# Nanobody design against a Nocardia DUF3052 family protein

The target is a DUF3052 family protein from Nocardia.

Target sequence: MPVDWVVSAVERFGFARGQLVREIGCADDADREVRGRVEAITGRSLTGSGGHRCPDGLLVWLRAGEGDPVQVLLGCGEAMTARSRLWVLTPKVDRPGHLDPLAVVDAAGRAGLHRVGRVDVFDDWNATGLRLFRGQR

Starting nanobody, numbered sequentially along the chain: QVQLVESGGGLVQAGGSLRLSCGASGTTISTYYMGWYRQASGKQRELVASIDTLGRTNYADSVKGRFTISRDNAKNTVYLQMNSLKPEDTAVYYCKARQLSGAVSYEYWGQGTQVTVSS

Backbone model:
Amino acid sequence: MPVDWVVSAVERFGFARGQLVREIGCADDADREVRGRVEAITGRSLTGSGGHRCPDGLLVWLRAGEGDPVQVLLGCGEAMTARSRLWVLTPKVDRPGHLDPLAVVDAAGRAGLHRVGRVDVFDDWNATGLRLFRGQR
Amino acid sequence: QVQLVESGGGLVQAGGSLRLSCGASGTTISTYYMGWYRQASGKQRELVASIDTLGRTNYADSVKGRFTISRDNAKNTVYLQMNSLKPEDTAVYYCKARQLSGAVSYEYWGQGTQVTVSS
């Protein structure tokens, strides 16, 4: 890559130095460069499900056949404020656990969230940026 | 308390077959992503096969066409049928269960069962 595409792409997640980002659904197939870049941007380790009650952001690895997308996103919304950033990573069409990004957007609407961004330059994952609807919380 | 217990391992000659079982207790596996992993001595644990809640399967390239994962939700059990075994398949095999329940990740591992394939 002539420019570090992962570095530039992860910067669009909007995380900042000092922020706490809760990670949900991390497994062997997670993109290590994405995870590493989020940690480099914040200067902090990603926290698991038992982390802080009010993280500044959430990074979610979501696959078809693993959790109901609406219920997962409802749970994420319970941890969010209007300032929180949520990024949902879903496997691309040729990868195990493929979940259409449009299905994520549909589930987000049902969970009181709306799409604020999309990043699709990663090798195996699409990323969908979500935030709370104004006035939802 | 979720427990996973693997069984069916053992010593087998190259070209032979084994069927591993992973019995679960303390939960019903119908809502879990289930996987078989293996760890050869001195190597990192690697995914061998997985089956999701929709019945979709995935396999490591090294085992495609030889191994088959299946689940029997009524028996609360996941299986790994291993055919045409090679010495390279020698490892400790672990069962894993994973689910997202809301925004909470749950993950459980069995203690493993040894598979040894002699040449």

All structures and outcomes here come from computational predictions of the binding interface, not from measurement.

## Trial 1: D52L + T53G + G102R

D52L + T53G + G102R is predicted to weaken affinity greatly. In the starting binder, CDR2 residues Asp52 and Thr53 rest against target Gly65, with Thr53 hydrogen-bonding to its backbone, while CDR3 Gly102 grazes target Gln71 and Val72. The variant has no reliable binding pose, and the three effects cannot be separated.

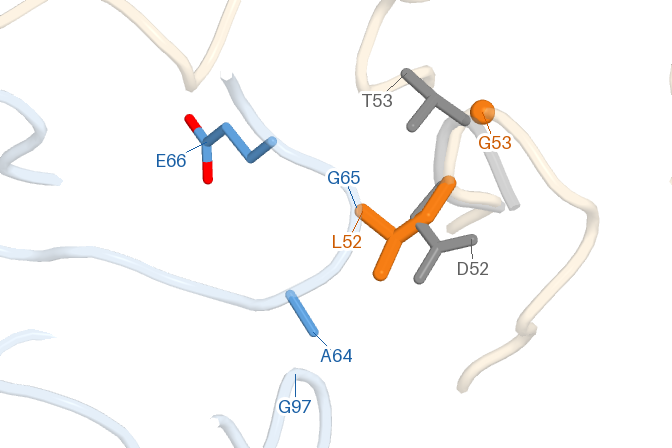
D52L + T53G laid onto the earlier pose, with old side chains gray, new ones orange, and target Ala64, Gly65 and Glu66 blue. Dashes in these pictures mark polar contacts in a single prediction; a bond that most other predictions lack is treated as absent in the text.

## Trial 2: L54I

For mutation L54I, the prediction is much weaker binding. Binder Leu54, in CDR2, has no consistent target contact, yet moving its branch point next to the backbone leaves the complex unresolved. The contacts do not explain this.

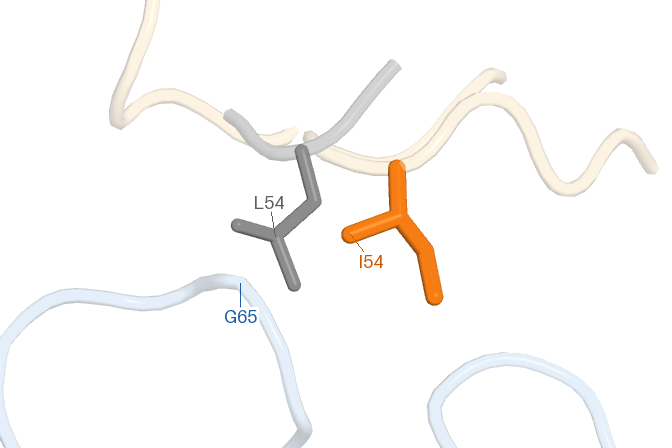
L54I with target Gly65.

## Trial 3: N58G

Against the working design, N58G likely loses heavily on predicted binding. Binder Asn58, in CDR2, lies against target Pro96, and with glycine no dependable pose emerges. Removing the side chain may both cost that contact and loosen the backbone.

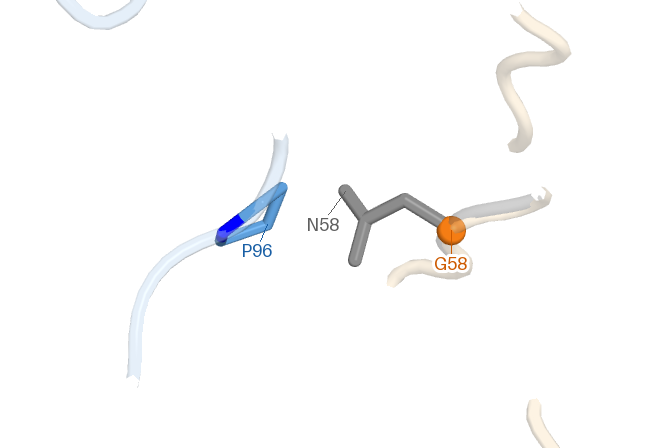
N58G laid onto the earlier pose, with target Pro96.

## Trial 4: G102Y

G102Y is predicted to reduce affinity sharply. Binder Gly102 only brushes Gln71 and Val72 on a target helix. Tyrosine gives no credible complex, perhaps because its ring cannot fit so near the helix.

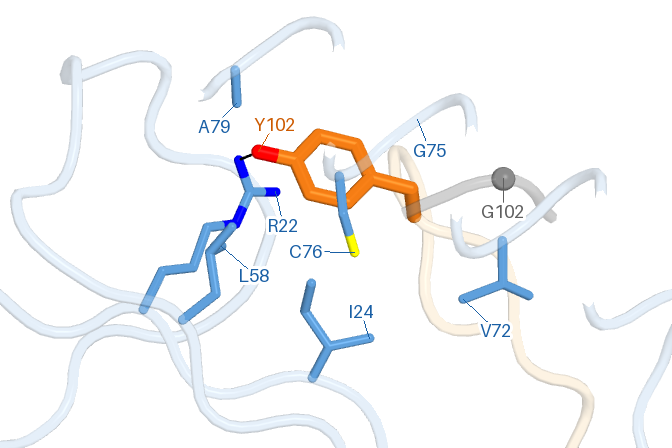
G102Y with target Arg22, Ile24, Val72, Gly75 and Cys76.

## Trial 5: T53N + K96R + S105E

For T53N + K96R + S105E, computed binding is far weaker, and the pose becomes uncertain. Originally, binder Thr53 bonds to target Gly65, and CDR3 Lys96 just reaches target Asp28. CDR3 Ser105 hydrogen-bonds to the target's Gly25 backbone and, through its own backbone, to target Ser49. A long, charged glutamate may fit poorly there, but no mutation is isolated.

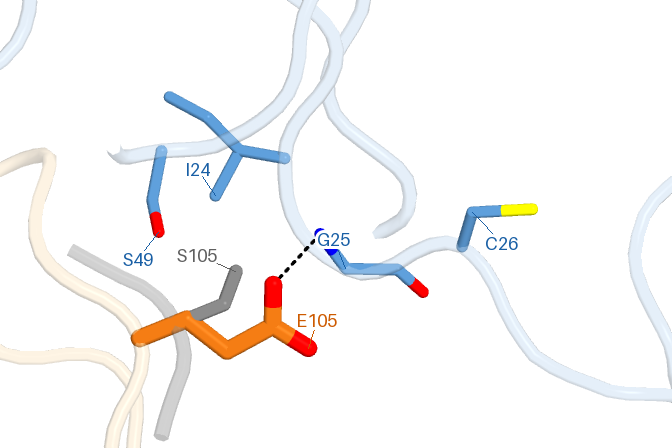
S105E with target Ile24, Gly25, Cys26 and Ser49.

## Trial 6: L100I

Against the working design, L100I likely ties on predicted binding. In CDR3, Leu100 contacts target Val72. Isoleucine keeps this, adds target Ile24 and Gly25, and forms a backbone-to-backbone hydrogen bond with target Glu66. This greasy patch appears to accept either isomer, and the mutation is not carried forward.

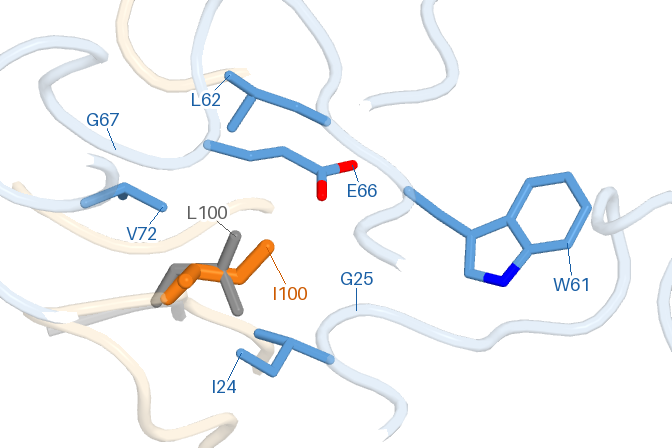
L100I with target Ile24, Gly25, Glu66 and Val72.

## Trial 7: G102A

G102A is predicted to weaken affinity severely. Adding just a methyl group to binder Gly102, beside target Gln71 and Val72, leaves no trustworthy pose. Together with the tyrosine result, this suggests either no room for a side chain or a loop shape that needs glycine.

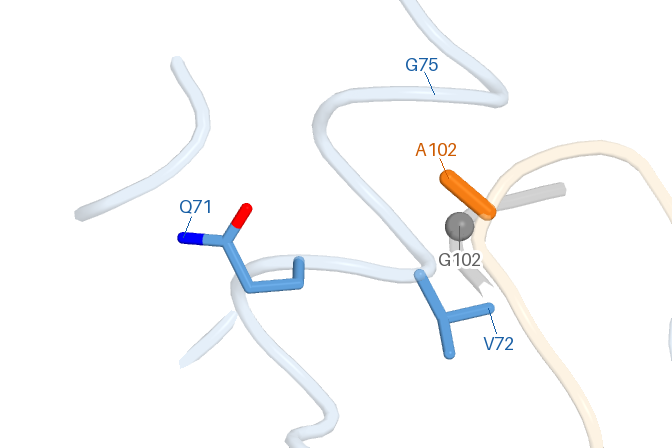
G102A with target Gln71, Val72 and Gly75.

## Trial 8: R56K

For mutation R56K, the prediction is improved binding. CDR2 Arg56 skims target Ala64 and His98, whereas lysine keeps the positive charge and makes no lasting contact. Shedding the bulky guanidinium group may let the loop settle, though the contacts do not establish a cause. R56K enters the working design.

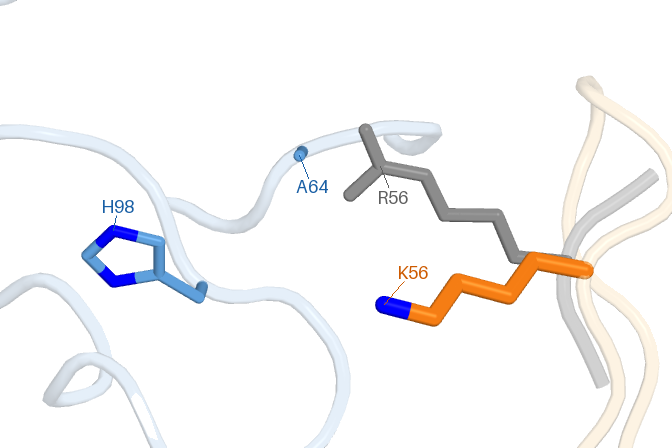
R56K with target Ala64 and His98.

## Trial 9: V104I

Against the working design, V104I likely draws level on predicted binding. Either residue at this CDR3 position only grazes target Ser49, so the extra carbon seems to add little. Elsewhere, binder Arg98 loses its packing against target Glu66. The working design keeps valine.

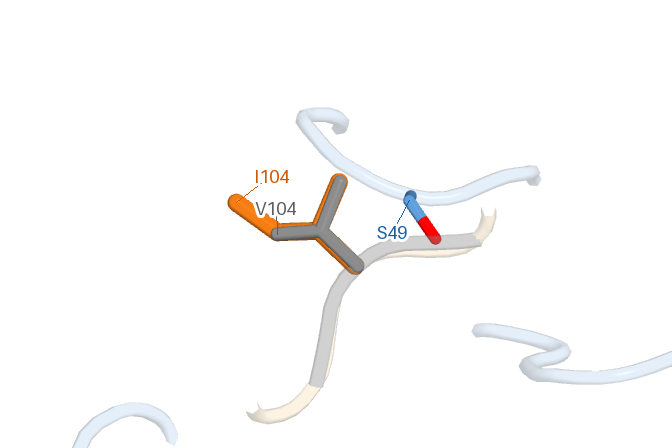
V104I with target Ser49.

## Trial 10: D52N + L100I + V104I

D52N + L100I + V104I is predicted to improve affinity. Binder Asn52 keeps aspartate's contact with target Gly65 and adds a hydrogen bond to the target's Ala64 backbone. An amide can donate to a backbone carbonyl, which a charged aspartate cannot.

Binder Ile100 adds target Ile24 to leucine's contacts in this design, Gly25 and Val72. Binder Ile104 brushes Ile24 as well as Ser49, and binder Arg98 again loses packing against target Glu66. The two isoleucines each tied earlier, making Asn52 a plausible contributor, but it is not tested alone. All three join the working design.

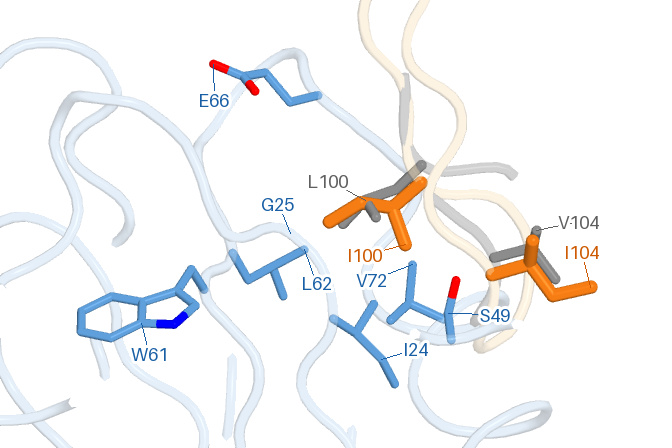
L100I + V104I with target Ile24, Gly25, Ser49 and Val72.

## Trial 11: Y33S + N52D + I104V

For Y33S + N52D + I104V, modelled binding is much weaker. CDR1 Tyr33 lies against target Glu66, whereas serine only skims target Gly65. Binder Asp52 loses the bond to target Ala64. Binder Tyr37, in the framework, also loses target Asp28, and binder Leu54 loses the Gly65 contact it has in the working design.

Closer contact between binder Val104 and target Ser49, and a backbone bond from binder Ile100 to Glu66, do not compensate. Losing the ring and the amide may both matter.

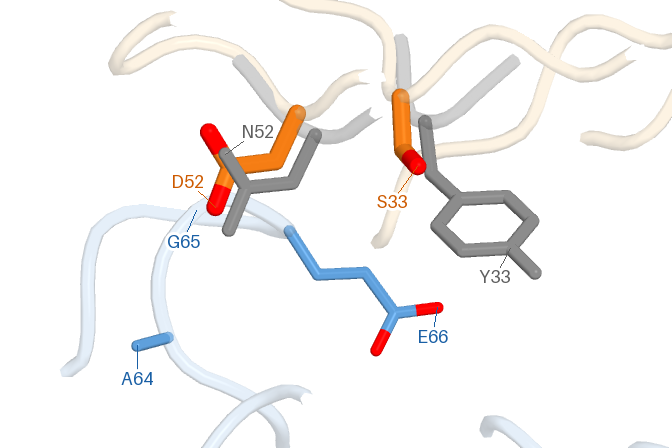
N52D + Y33S with target Ala64, Gly65 and Glu66.

## Trial 12: G102E

Against the working design, G102E likely loses by a wide margin on predicted binding. Binder Gly102 lightly touches target Gln71, Val72 and Gly75, and glutamate yields no settled pose. Neutral replacements fare similarly, so charge is probably not the main problem.

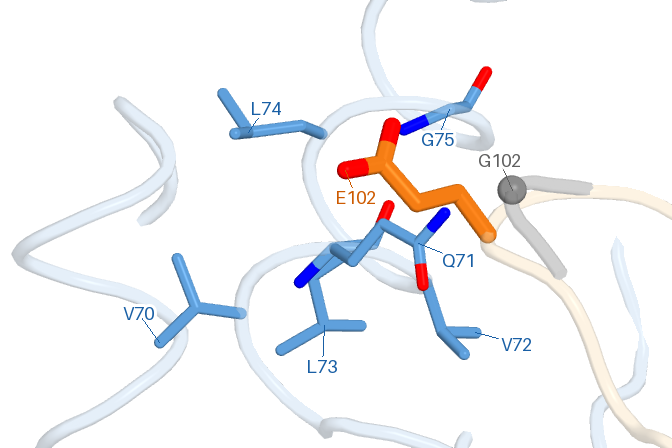
G102E laid onto the earlier pose, with target Gln71, Val72 and Gly75.

## Trial 13: I100L + S101A + S105T

I100L + S101A + S105T is predicted to lower affinity substantially. Binder Leu100 keeps target Ile24 and Gly25 and gains a backbone bond with Glu66, but loses Val72. Binder Ala101 lacks the hydroxyl that serine offers, and the hydrogen bond to target Gln71 disappears.

Binder Thr105 retains the bond to target Gly25 but not to Ser49. Binder Arg98 also loses its contact with target Ala27 and salt bridge with Asp28. The combined changes may shift CDR3.

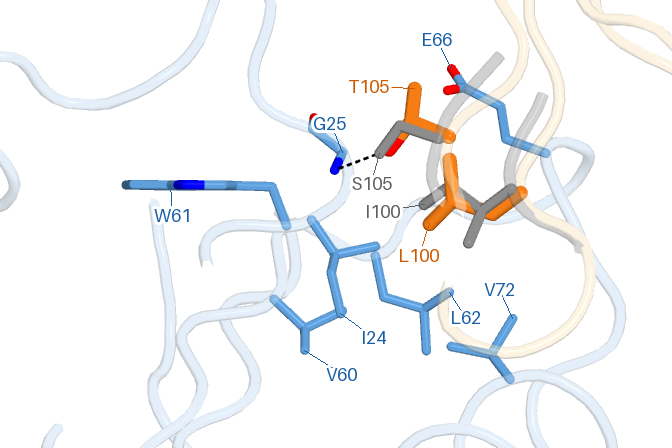
I100L + S105T with target Ile24, Gly25, Glu66 and Val72.

## Trial 14: L54I + S101L + I104L

For L54I + S101L + I104L, computed binding falls steeply, with no reliable pose. Beforehand, binder Leu54 meets target Gly65, Ser101 bonds to target Gln71, and Ile104 grazes target Ile24 and Ser49. Leucine cannot replace serine's hydroxyl, but L54I was damaging alone and could account for the result.

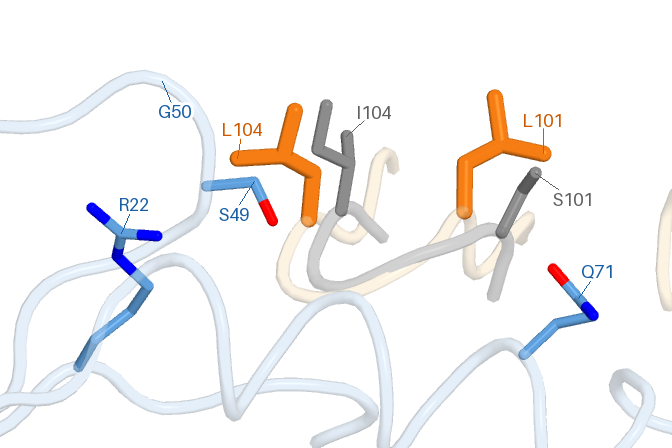
I104L + S101L with target Arg22, Ser49, Gly50 and Gln71.

## Trial 15: G102S

Against the working design, G102S likely loses badly on predicted binding. Even small, polar serine in place of binder Gly102, beside target Gln71, Val72 and Gly75, leaves the complex ill-defined. This again suggests a need for glycine's size or flexibility.

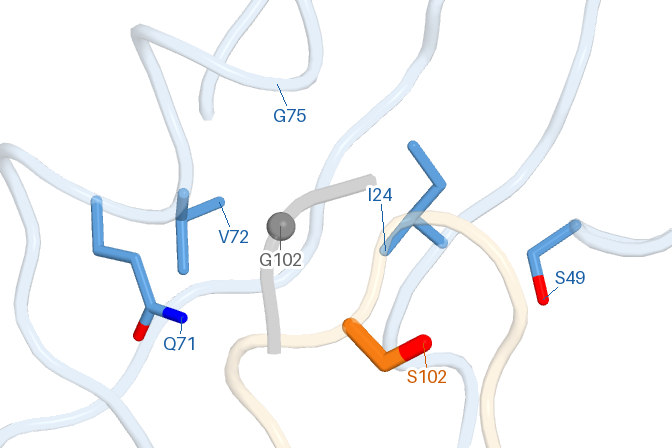
G102S laid onto the earlier pose, with target Gln71, Val72 and Gly75.

## Trial 16: R98T + I100L + S105A

R98T + I100L + S105A is predicted to weaken affinity greatly, with no convincing pose. CDR3 Arg98 contacts target Ala27 and forms salt bridges with Asp28 and Glu66, despite the like charge of target Arg63 nearby. Threonine cannot form these bridges, and binder Ala105 has no hydroxyl for target Gly25. These losses seem likelier causes than leucine at binder position 100, previously tolerated against target Val72.

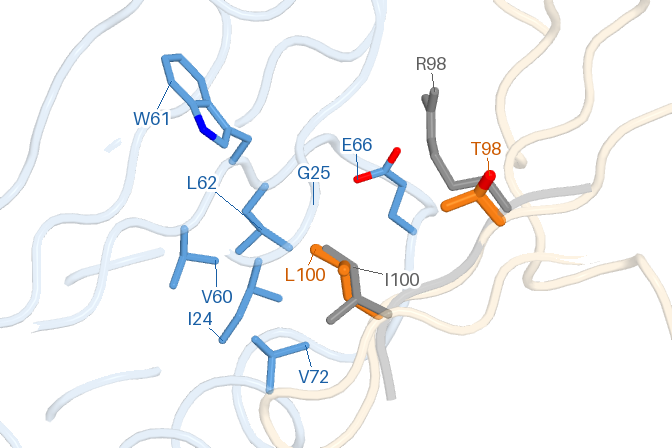
I100L + R98T with target Ile24, Gly25, Glu66 and Val72.

## Trial 17: N58K

For mutation N58K, the prediction is weaker binding. Lysine preserves the binder's contact with target Pro96. Elsewhere, however, target Asp28 loses its packing with binder Tyr37 and its salt bridges with binder Lys96 and Arg98. The longer, charged side chain may nudge the binder out of position.

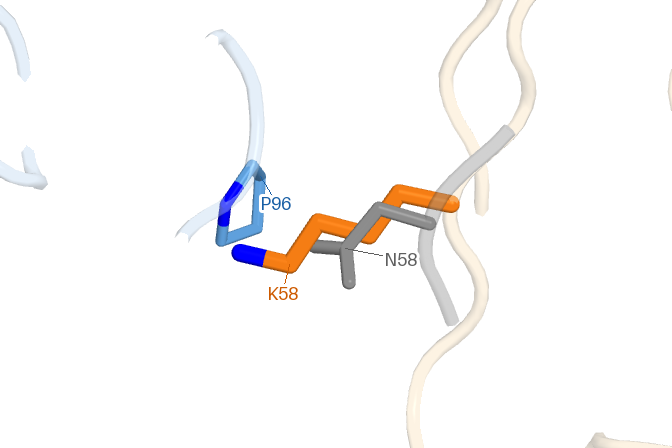
N58K with target Pro96.

## Trial 18: L54P + I100Y + S105I

Against the working design, L54P + I100Y + S105I likely loses heavily on predicted binding, and no firm pose emerges. In the binder, proline may distort CDR2 at target Gly65, and tyrosine may crowd the target's Ile24, Gly25 and Val72 patch. Isoleucine also lacks the hydroxyl that Ser105 offers to Gly25. Their separate effects are unknown.

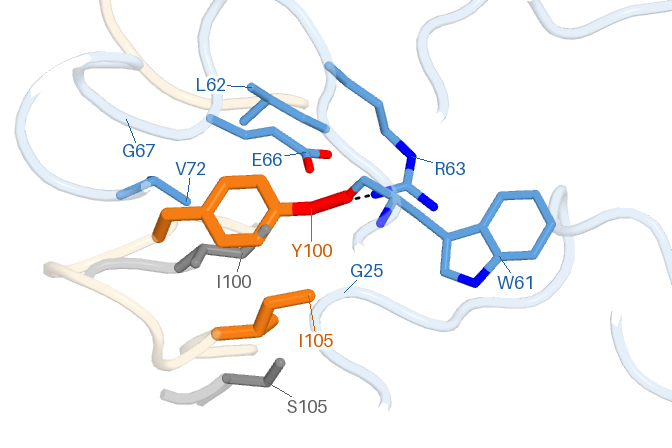
I100Y + S105I with target Gly25, Trp61, Leu62, Glu66 and Val72.

## Final design

The best design, from trial 10, carries D52N + R56K + L100I + V104I. It is predicted to bind far better than the start, with a confidently modelled interface.

Final sequence: QVQLVESGGGLVQAGGSLRLSCGASGTTISTYYMGWYRQASGKQRELVASINTLGKTNYADSVKGRFTISRDNAKNTVYLQMNSLKPEDTAVYYCKARQISGAISYEYWGQGTQVTVSS

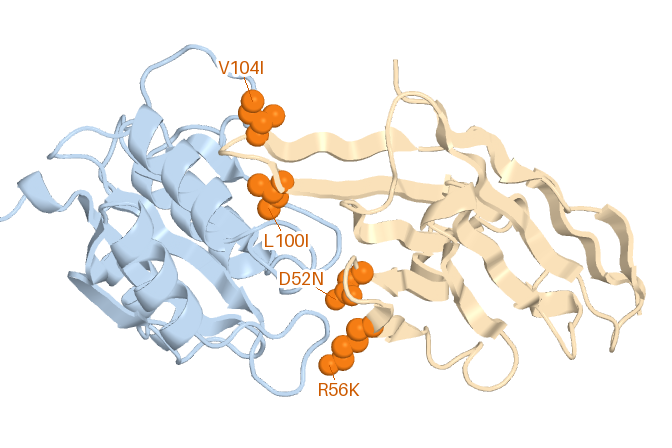
The final complex, with the target pale blue, the binder pale orange, and side chains that differ from the start as orange spheres.

## What the predictions favor

The predictions favor positive charge facing the target's acidic residues: binder Lys96 and Arg98 pair with Asp28, and Arg98 also with Glu66. Binder Tyr37 and Tyr33 lay aromatic rings against Asp28 and Glu66, respectively.

At the target's Ala64 and Gly65, the favored CDR2 offers neutral hydrogen-bonding groups, Asn52 and Thr53, alongside Leu54. Lysine is preferred to arginine at binder position 56, and asparagine to glycine or lysine at 58, opposite target Pro96.

In CDR3, isoleucine or leucine at 100 suits the patch around target Val72, Ala103 fits against target Gly75 and Cys76, and 104 accepts valine or isoleucine. Small polar serines at 101 and 105 bond to target Gln71 and to Gly25 and Ser49, respectively, though they are only changed in combinations.

Above all, the predictions favor keeping binder Gly102. They also argue against isoleucine at binder position 54 and against changes that pull the binder away from target Asp28.